Target, an oligoketide cyclase/lipid transport protein from Alphaproteobacteria, possibly a single domain of it: MTTHAEQRLIHHTPEQLFDLVADVRRYPEFLPWCLAARIRERSSTTLVADLIIGFQMFKEQFTSHVSMDRENLVIEVEYAEGPFKYLKNRWKFIEHPDGCMIDFYVDFEFRSRLLQTVIESLFTEAVKRMVWAFEARADQLYSLQLKQG
Starting binder, a 92-residue minibinder: QHFSSSEDRKELFAYLLSQLEPELEKLLEKLEEEEEDDDEDDDENEEIKEIIRVIREIIFIIRNVNEDNAEEVFFQVLMILLRASREISRRR

Folding the sequences together gives this model.
């Protein structure tokens, strides 16, 4: 069992960032390691998607089970199938005077105990890189209103 | 806007890989020692042999890293490890 928690201030509204993270279908547009995303099922509060994750010749398929609570600005994701015994994460989008404080949490365990230690450090850094990619996408989509004064 | 954050990321990935290589070498030595000592359980020995092969492949890849390809190598190594983790579980 390995956990990683991170807080990051991003200069966009909580609702904008919530909507960005919830739009799983668009992940291949800006996450270079995400090759495809297909929605299996969707409701107002849940979705199930197949993601193809890869780099060059290497690829893996994950099934993502997403719970979306827009009133409380929380997204919870659980991954089934794939290299993990379990992988869970939570996004919380907190109002901040300068935009949104993203409170991100991930809890995971790999199927191989012998590889766990090696994968842990790499995976944690990959998660940080993912958060950077979402911030960059938000800048692209929402065109910061930086010239206010 | 400077590109210091982009260059800092390249240096970060190269640094992480440089720290990973000696840890992989230590793990490889430990696993090779366990392979010699534990001939009794063929299923566990086959798992150890698979991991040894994966770690050797990763060490080979890391030795060719530089700052220009460090991010590519980082994700390639991660994908190899994720695939190995899944394949080992499938055998069980």
């Amino acid at each position: 069992m390995t956990t990683h928690a991170e807080q990051r201030l991003i200069h966009h509204t909580p609702e904008q960032l919530f909507d960005l993270v919830a739009d799983v279908r668009r992940y291949p547009e800006f996450l270079p390691w995400c090759l495809a995303a297909r929605i299996r099922e969707r409701s107002s509060t849940t979705l199930v998607a197949d993601l193809i994750i890869g780099f060059q010749m290497f690829k893996e398929q994950f099934t993502s089970h997403v719970s979306m609570d827009r009133e409380n600005l929380v997204i919870e994701v659980e991954y089934a199938e794939g290299p993990f015994k379990y992988l869970k994460n939570r996004w919380k989008f907190i109002e901040h005077p300068d935009g949104c404080m993203i409170d991100f949490y991930v809890d995971f365990e790999f199927r191989s105990r012998l590889l766990q230690t090696v994968i842990e450090s790499l995976f944690t850094e990959a998660v940080k890189r993912m958060v950077w990619a979402f911030e960059a996408r938000a800048d692209q989509l929402y065109s910061l209103q930086l010239k206010q004064g | 806007q400077h590109f210091s954050s982009s260059e800092d990321r390249k240096e970060l990935f190269a640094y992480l890989l440089s720290q990973l290589e000696p840890e992989l070498e230590k793990l490889l030595e430990k696993l090779e020692e366990e392979e010699e000592d534990d001939d009794e359980d063929d299923d566990e020995n086959e798992e150890i042999k698979e991991i040894i092969r994966v770690i050797r492949e990763i060490i080979f890849i890391i030795r060719n890293v530089n700052e220009d390809n460090a991010e590519e190598v980082f994700f390639q190594v991660l994908m190899i490890l994720l695939r190995a983790s899944r394949e080992i579980s499938r055998r069980r």

Every structure and every binding effect below was computed by a model, and none was measured. The site on the target centered on a long helix whose exposed face ran from nonpolar (L115, V118, I119, L122) to charged and aromatic (E125, R129, W132). Beside it lay strand residues I53, F55, F58 and E60, and loop residues P83, R111 and S112. The starting binder covered this mainly with helices 1 and 3. On helix 1, L16, L20 and L24 lay along the target's helix. On helix 3, F74, F75, L78 and L81 filled the nonpolar center, while R83 and R86 paired with the target's E60. Helix 2 added I51 against L114 and L115.

### Step 1: S4P

If the binder took on the mutation S4P, its engagement with the target would likely be enhanced, so P4 entered the incumbent. S4, in the loop before helix 1, had no steady target contact. P4 packed on the target's W132, and the neighboring F3 now reached W132 and A136. The likely reason is that proline offers an aromatic ring a nonpolar surface that serine lacks.

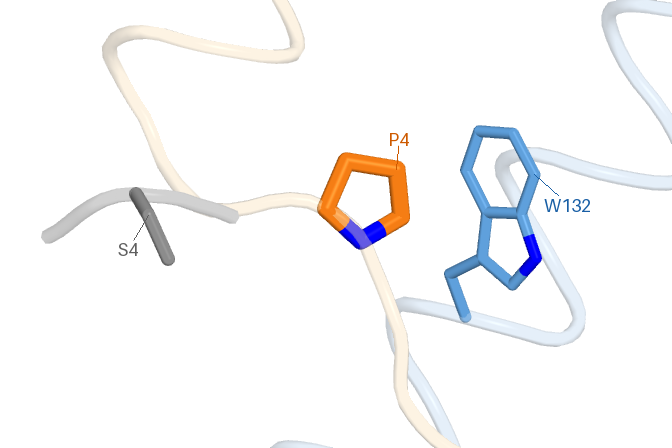
Close-up of S4P with the old binder laid onto the new pose, the old side chain in gray, the new one in orange and the target's W132 in blue. Only one of the repeated predictions is pictured each time, with dashes for its possible hydrogen bonds; the text counts only contacts that most of the models share.

### Step 2: F3L and E72H

With F3L and E72H together, the binder appeared, by prediction, to bind the target far less tightly, and the incumbent stayed. F3 had packed on the target's W132, E135 and A136; L3 kept the last two but lost W132. On helix 3, H72 still packed on F55, as E72 had. The binder's H2 also lost its backbone hydrogen bond to R8. Losing an aromatic partner for W132 may have contributed, but the pair was never separated.

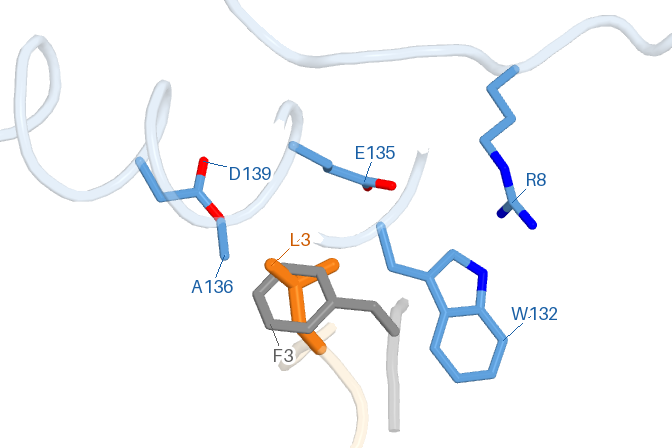
Close-up of F3L, with the target's R8, W132, E135, A136 and D139.

### Step 3: E23R and S85I

Once the mutations E23R and S85I were considered, binding was expected to increase relative to the incumbent, and both were carried forward. On helix 1, E23 had no steady contact, while R23 hydrogen-bonded to the target's S121. On helix 3, the side chain of S85 had hydrogen-bonded to the backbone of R111 and S112. I85 gave that up and packed on P83, F110, R111, S112, L115 and I119. A larger nonpolar side chain plausibly suited this mostly nonpolar pocket, though the shares of the two mutations remain unknown.

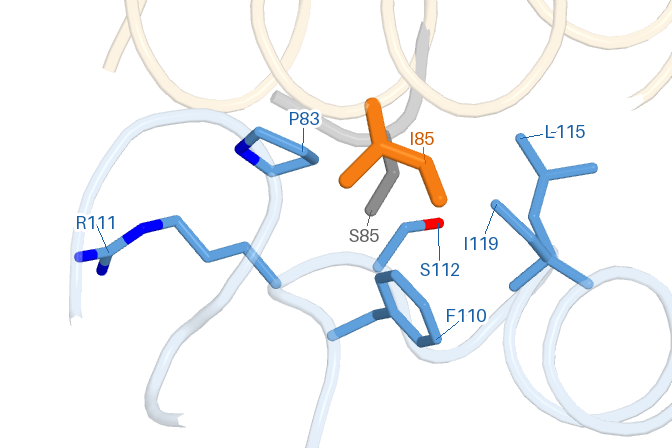
Close-up of S85I, with the target's P83, F110, R111, S112, L115 and I119.

### Step 4: F75W

If the binder took on F75W, its engagement with the target would likely be impaired, so F75 stayed. This helix 3 residue packed on the target's W33, F55, A126 and R129. W75 held the first three but not R129, and the binder's E71 lost its salt bridge with R129. Tryptophan is bulkier than phenylalanine, and the extra size may have disturbed the surroundings of R129.

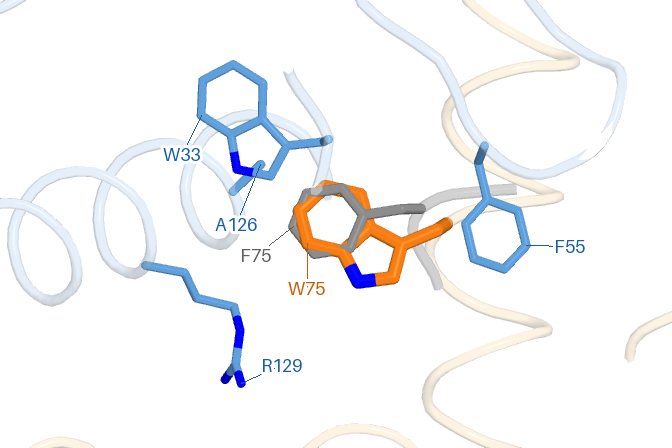
Close-up of F75W, with the target's W33, F55, A126 and R129.

### Step 5: Q19K and L24A

With Q19K and L24A, the binder appeared, by prediction, to bind far less tightly, and neither was kept. Both sat on helix 1. Residue 19 had no steady target contact as glutamine or as lysine. L24 had packed on the target's V118, which A24 only grazed. Alanine's small side chain probably left V118 poorly covered, but this step alone could not divide the blame.

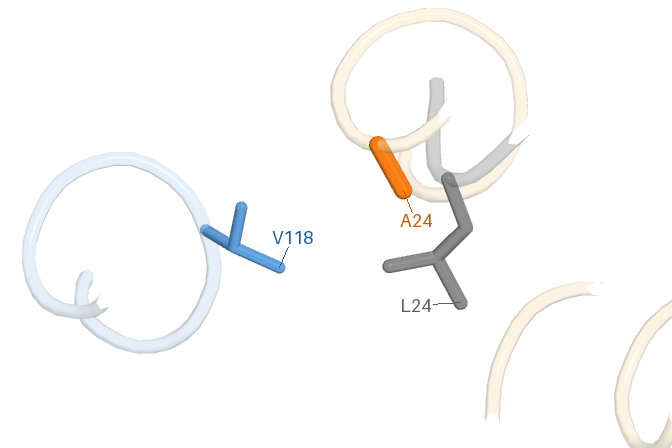
Close-up of L24A, with the target's V118.

### Step 6: Q19K

Once Q19K was considered alone, binding was expected to stay level with the incumbent, which was left unchanged. K19 again made no steady target contact; the only recorded loss was the packing of the binder's L78 on L122. A residue facing away from the target can probably change charge at little cost. Set beside step 5, this points to L24A as the main source of that large predicted loss.

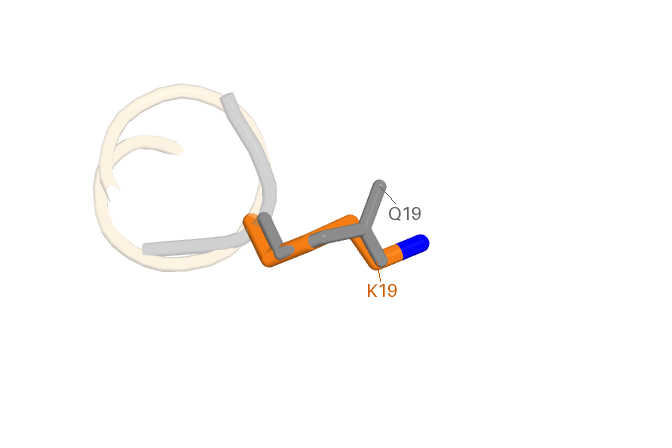
Close-up of Q19K, with no target residue close enough to be drawn.

### Step 7: R9S and L82M

If the binder took on R9S and L82M, its engagement with the target would likely be impaired, and the incumbent stood. On helix 1, R9 had packed on the target's R129 despite the like charges; S9 hydrogen-bonded to it instead. On helix 3, L82 had packed on P83, F110 and I119. M82 kept P83 and F110, lost I119, and reached F62 and F123. Elsewhere, the binder's L12 lost W132 and H2 lost its bond to R8. The contacts do not show which mutation mattered more.

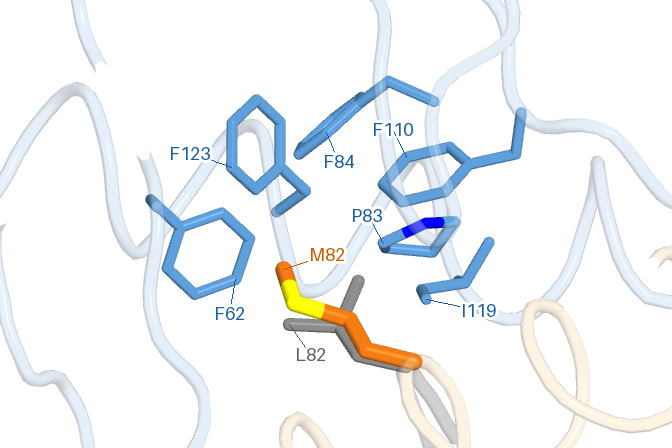
Close-up of L82M, with the target's F62, P83, F84, F110, I119 and F123.

### Step 8: F13Y

With F13Y, the binder appeared, by prediction, to bind just as tightly, and F13 was retained. On helix 1, F13 packed on the target's R129, whereas Y13 made only slight contact with R129 and W132. Both side chains are aromatic and similar in size, which may be why the swap was tolerated.

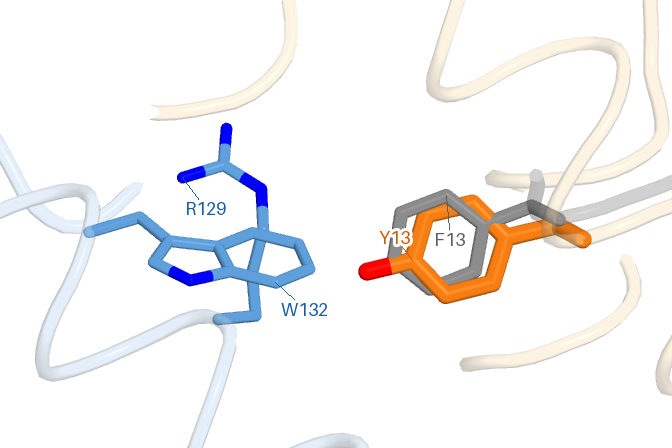
Close-up of F13Y, with the target's R129 and W132.

### Step 9: F3W

Once F3W was considered, binding was expected to decrease relative to the incumbent, so F3 stayed. F3 packed on the target's W132, E135 and A136; W3 kept only A136, and H2 again lost its backbone bond to R8. The larger ring system probably fitted this spot less well, since being aromatic was not enough.

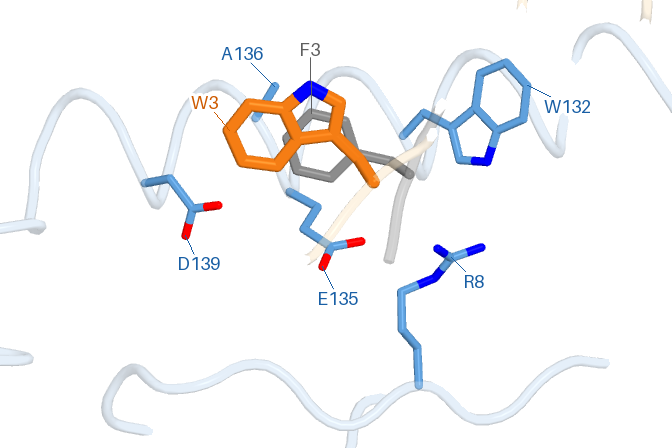
Close-up of F3W, with the target's R8, W132, E135, A136 and D139.

### Step 10: R9E and L24I

If the binder took on R9E and L24I, its engagement with the target would likely be impaired, and both were dropped. E9 replaced a like-charge approach to the target's R129 with a salt bridge, and I24 still packed on V118. Yet F3 lost E135 and A136, and H2 lost R8. The local contacts at the two mutated positions do not explain the result.

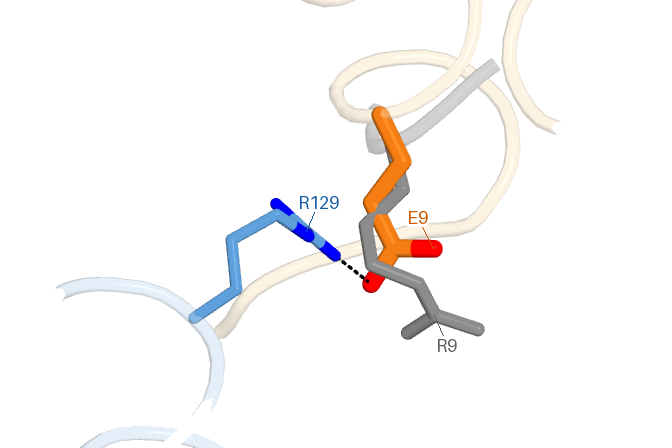
Close-up of R9E, with the target's R129.

### Step 11: M79S and R83W

With M79S and R83W, the binder appeared, by prediction, to bind just as tightly, and the incumbent was unchanged. On helix 3, M79 had packed on the target's I53, G54 and F58; S79 kept G54 and hydrogen-bonded to the backbone of F55. R83 had a salt bridge with E60, while W83 packed on F58. New aromatic packing may have offset the lost charge pair, though the separate effects are unknown.

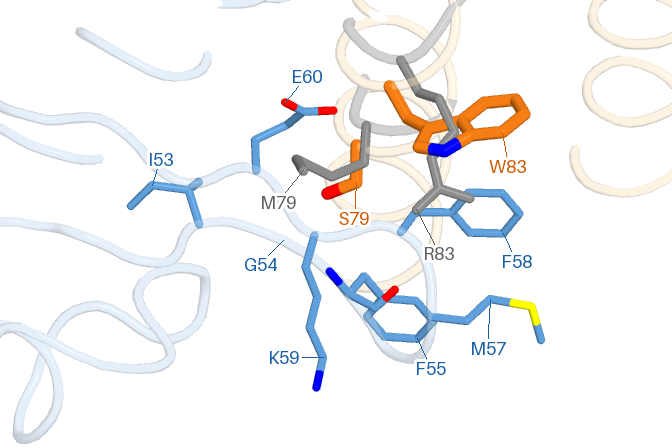
Close-up of M79S and R83W, with the target's I53, G54, F55, M57, F58, K59 and E60.

### Step 12: F75L and L82Y

Once F75L and L82Y were considered, binding was expected to decrease relative to the incumbent, and neither was adopted. L75 kept the target's W33 and F55 but lost A126 and R129. Y82 kept P83, lost F110 and I119, and picked up E60, F62, F84 and a hydrogen bond to the target's Y79. Leucine's lack of an aromatic ring may have hurt at 75, but the pair leaves this open.

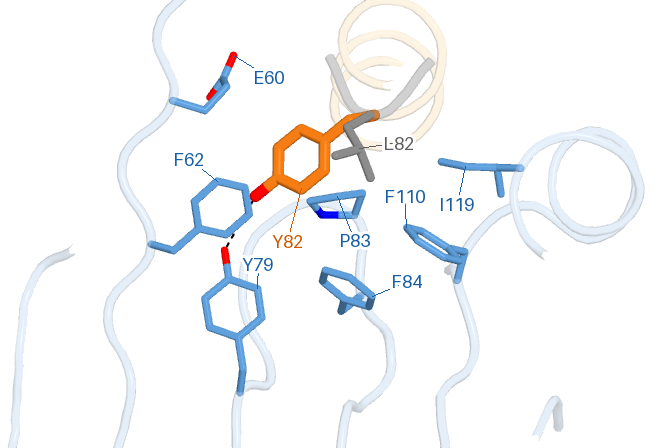
Close-up of L82Y, with the target's E60, F62, Y79, P83, F84, F110 and I119.

### Step 13: R92Y

If the binder took on R92Y, its engagement with the target would likely be preserved, and R92 was kept. At the binder's C-terminal end, R92 had only brushed the target's R111, and Y92 had no steady contact. Little was there to lose, particularly between two positive charges.

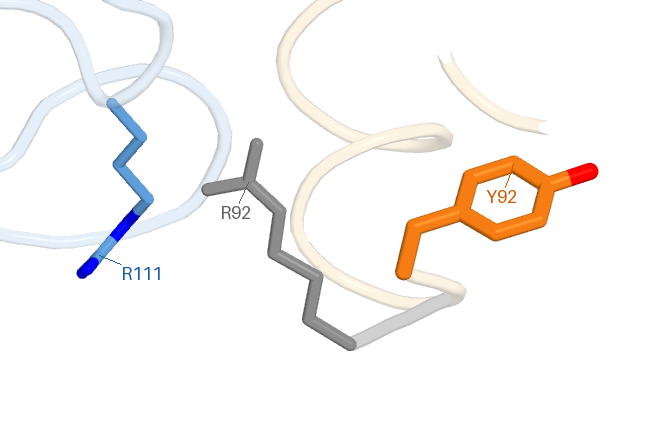
Close-up of R92Y, with the target's R111.

### Step 14: L12E

With L12E, the binder appeared, by prediction, to bind less tightly, so L12 stayed. On helix 1, L12 had packed on the target's W132. E12 gave that up for a salt bridge with R129, but also came near E125, which carries the same charge. The binder's E71 lost its own salt bridge with R129. The new charge pair probably did not repay the lost nonpolar contact.

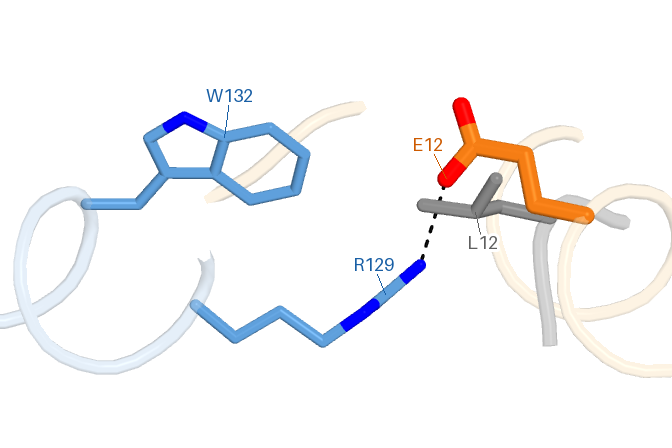
Close-up of L12E, with the target's R129 and W132.

### Step 15: Q1N

Once Q1N was considered, binding was expected to stay level with the incumbent, and Q1 remained. Q1 had lightly touched the target's L9, H11 and E135; N1 touched nothing steadily. A shorter polar side chain cost little, presumably because the original contact was so weak.

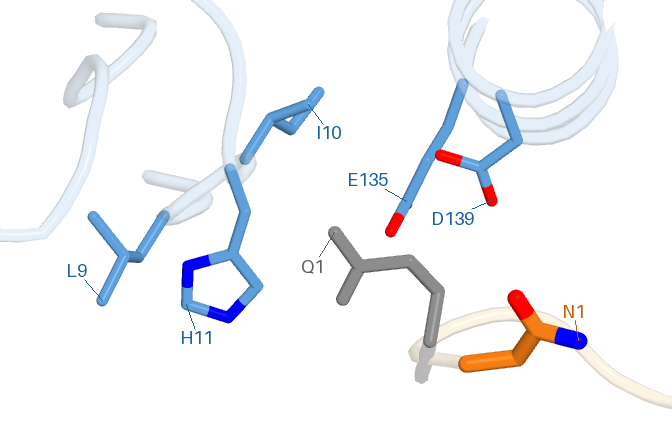
Close-up of Q1N, with the target's L9, I10, H11, E135 and D139.

### The final design

The overall best was the incumbent from step 3, carrying S4P, E23R and S85I, with predicted binding far better than the start.

Final binder: QHFPSSEDRKELFAYLLSQLEPRLEKLLEKLEEEEEDDDEDDDENEEIKEIIRVIREIIFIIRNVNEDNAEEVFFQVLMILLRAIREISRRR

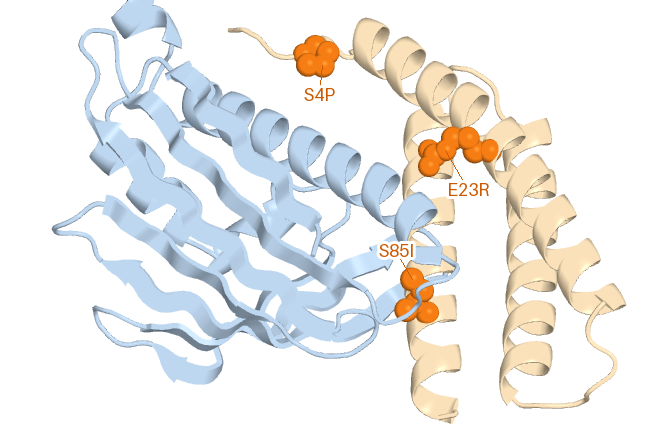
The whole final complex, with the target in pale blue, the binder in pale orange and the side chains that differ from the start as orange spheres.

### What this target wants from a binder

The predictions favor a nonpolar, partly aromatic binder surface. Near the target's W132, they favor proline at 4, phenylalanine at 3 and leucine at 12; tryptophan at 3 and glutamate at 12 each looked worse. At 75, phenylalanine outdid tryptophan, and leucine fared badly in a pair. Position 24 needs a side chain large enough to cover V118: alanine is the one to avoid, while isoleucine was tried only alongside R9E.

Isoleucine at 85 suits the pocket around P83, F110 and I119, and arginine at 23 can reach S121, but their gain was shared. Leucine at 82 is the safer choice, since both replacements lost I119, though each came with another mutation. At R129, adding a salt bridge did not guarantee a gain. Most weakened variants also lost the H2 backbone bond to R8, which makes it worth preserving, though not a proven cause. Positions 1, 19 and 92 appear free to vary, at least for the changes tried, and 13 accepted tyrosine.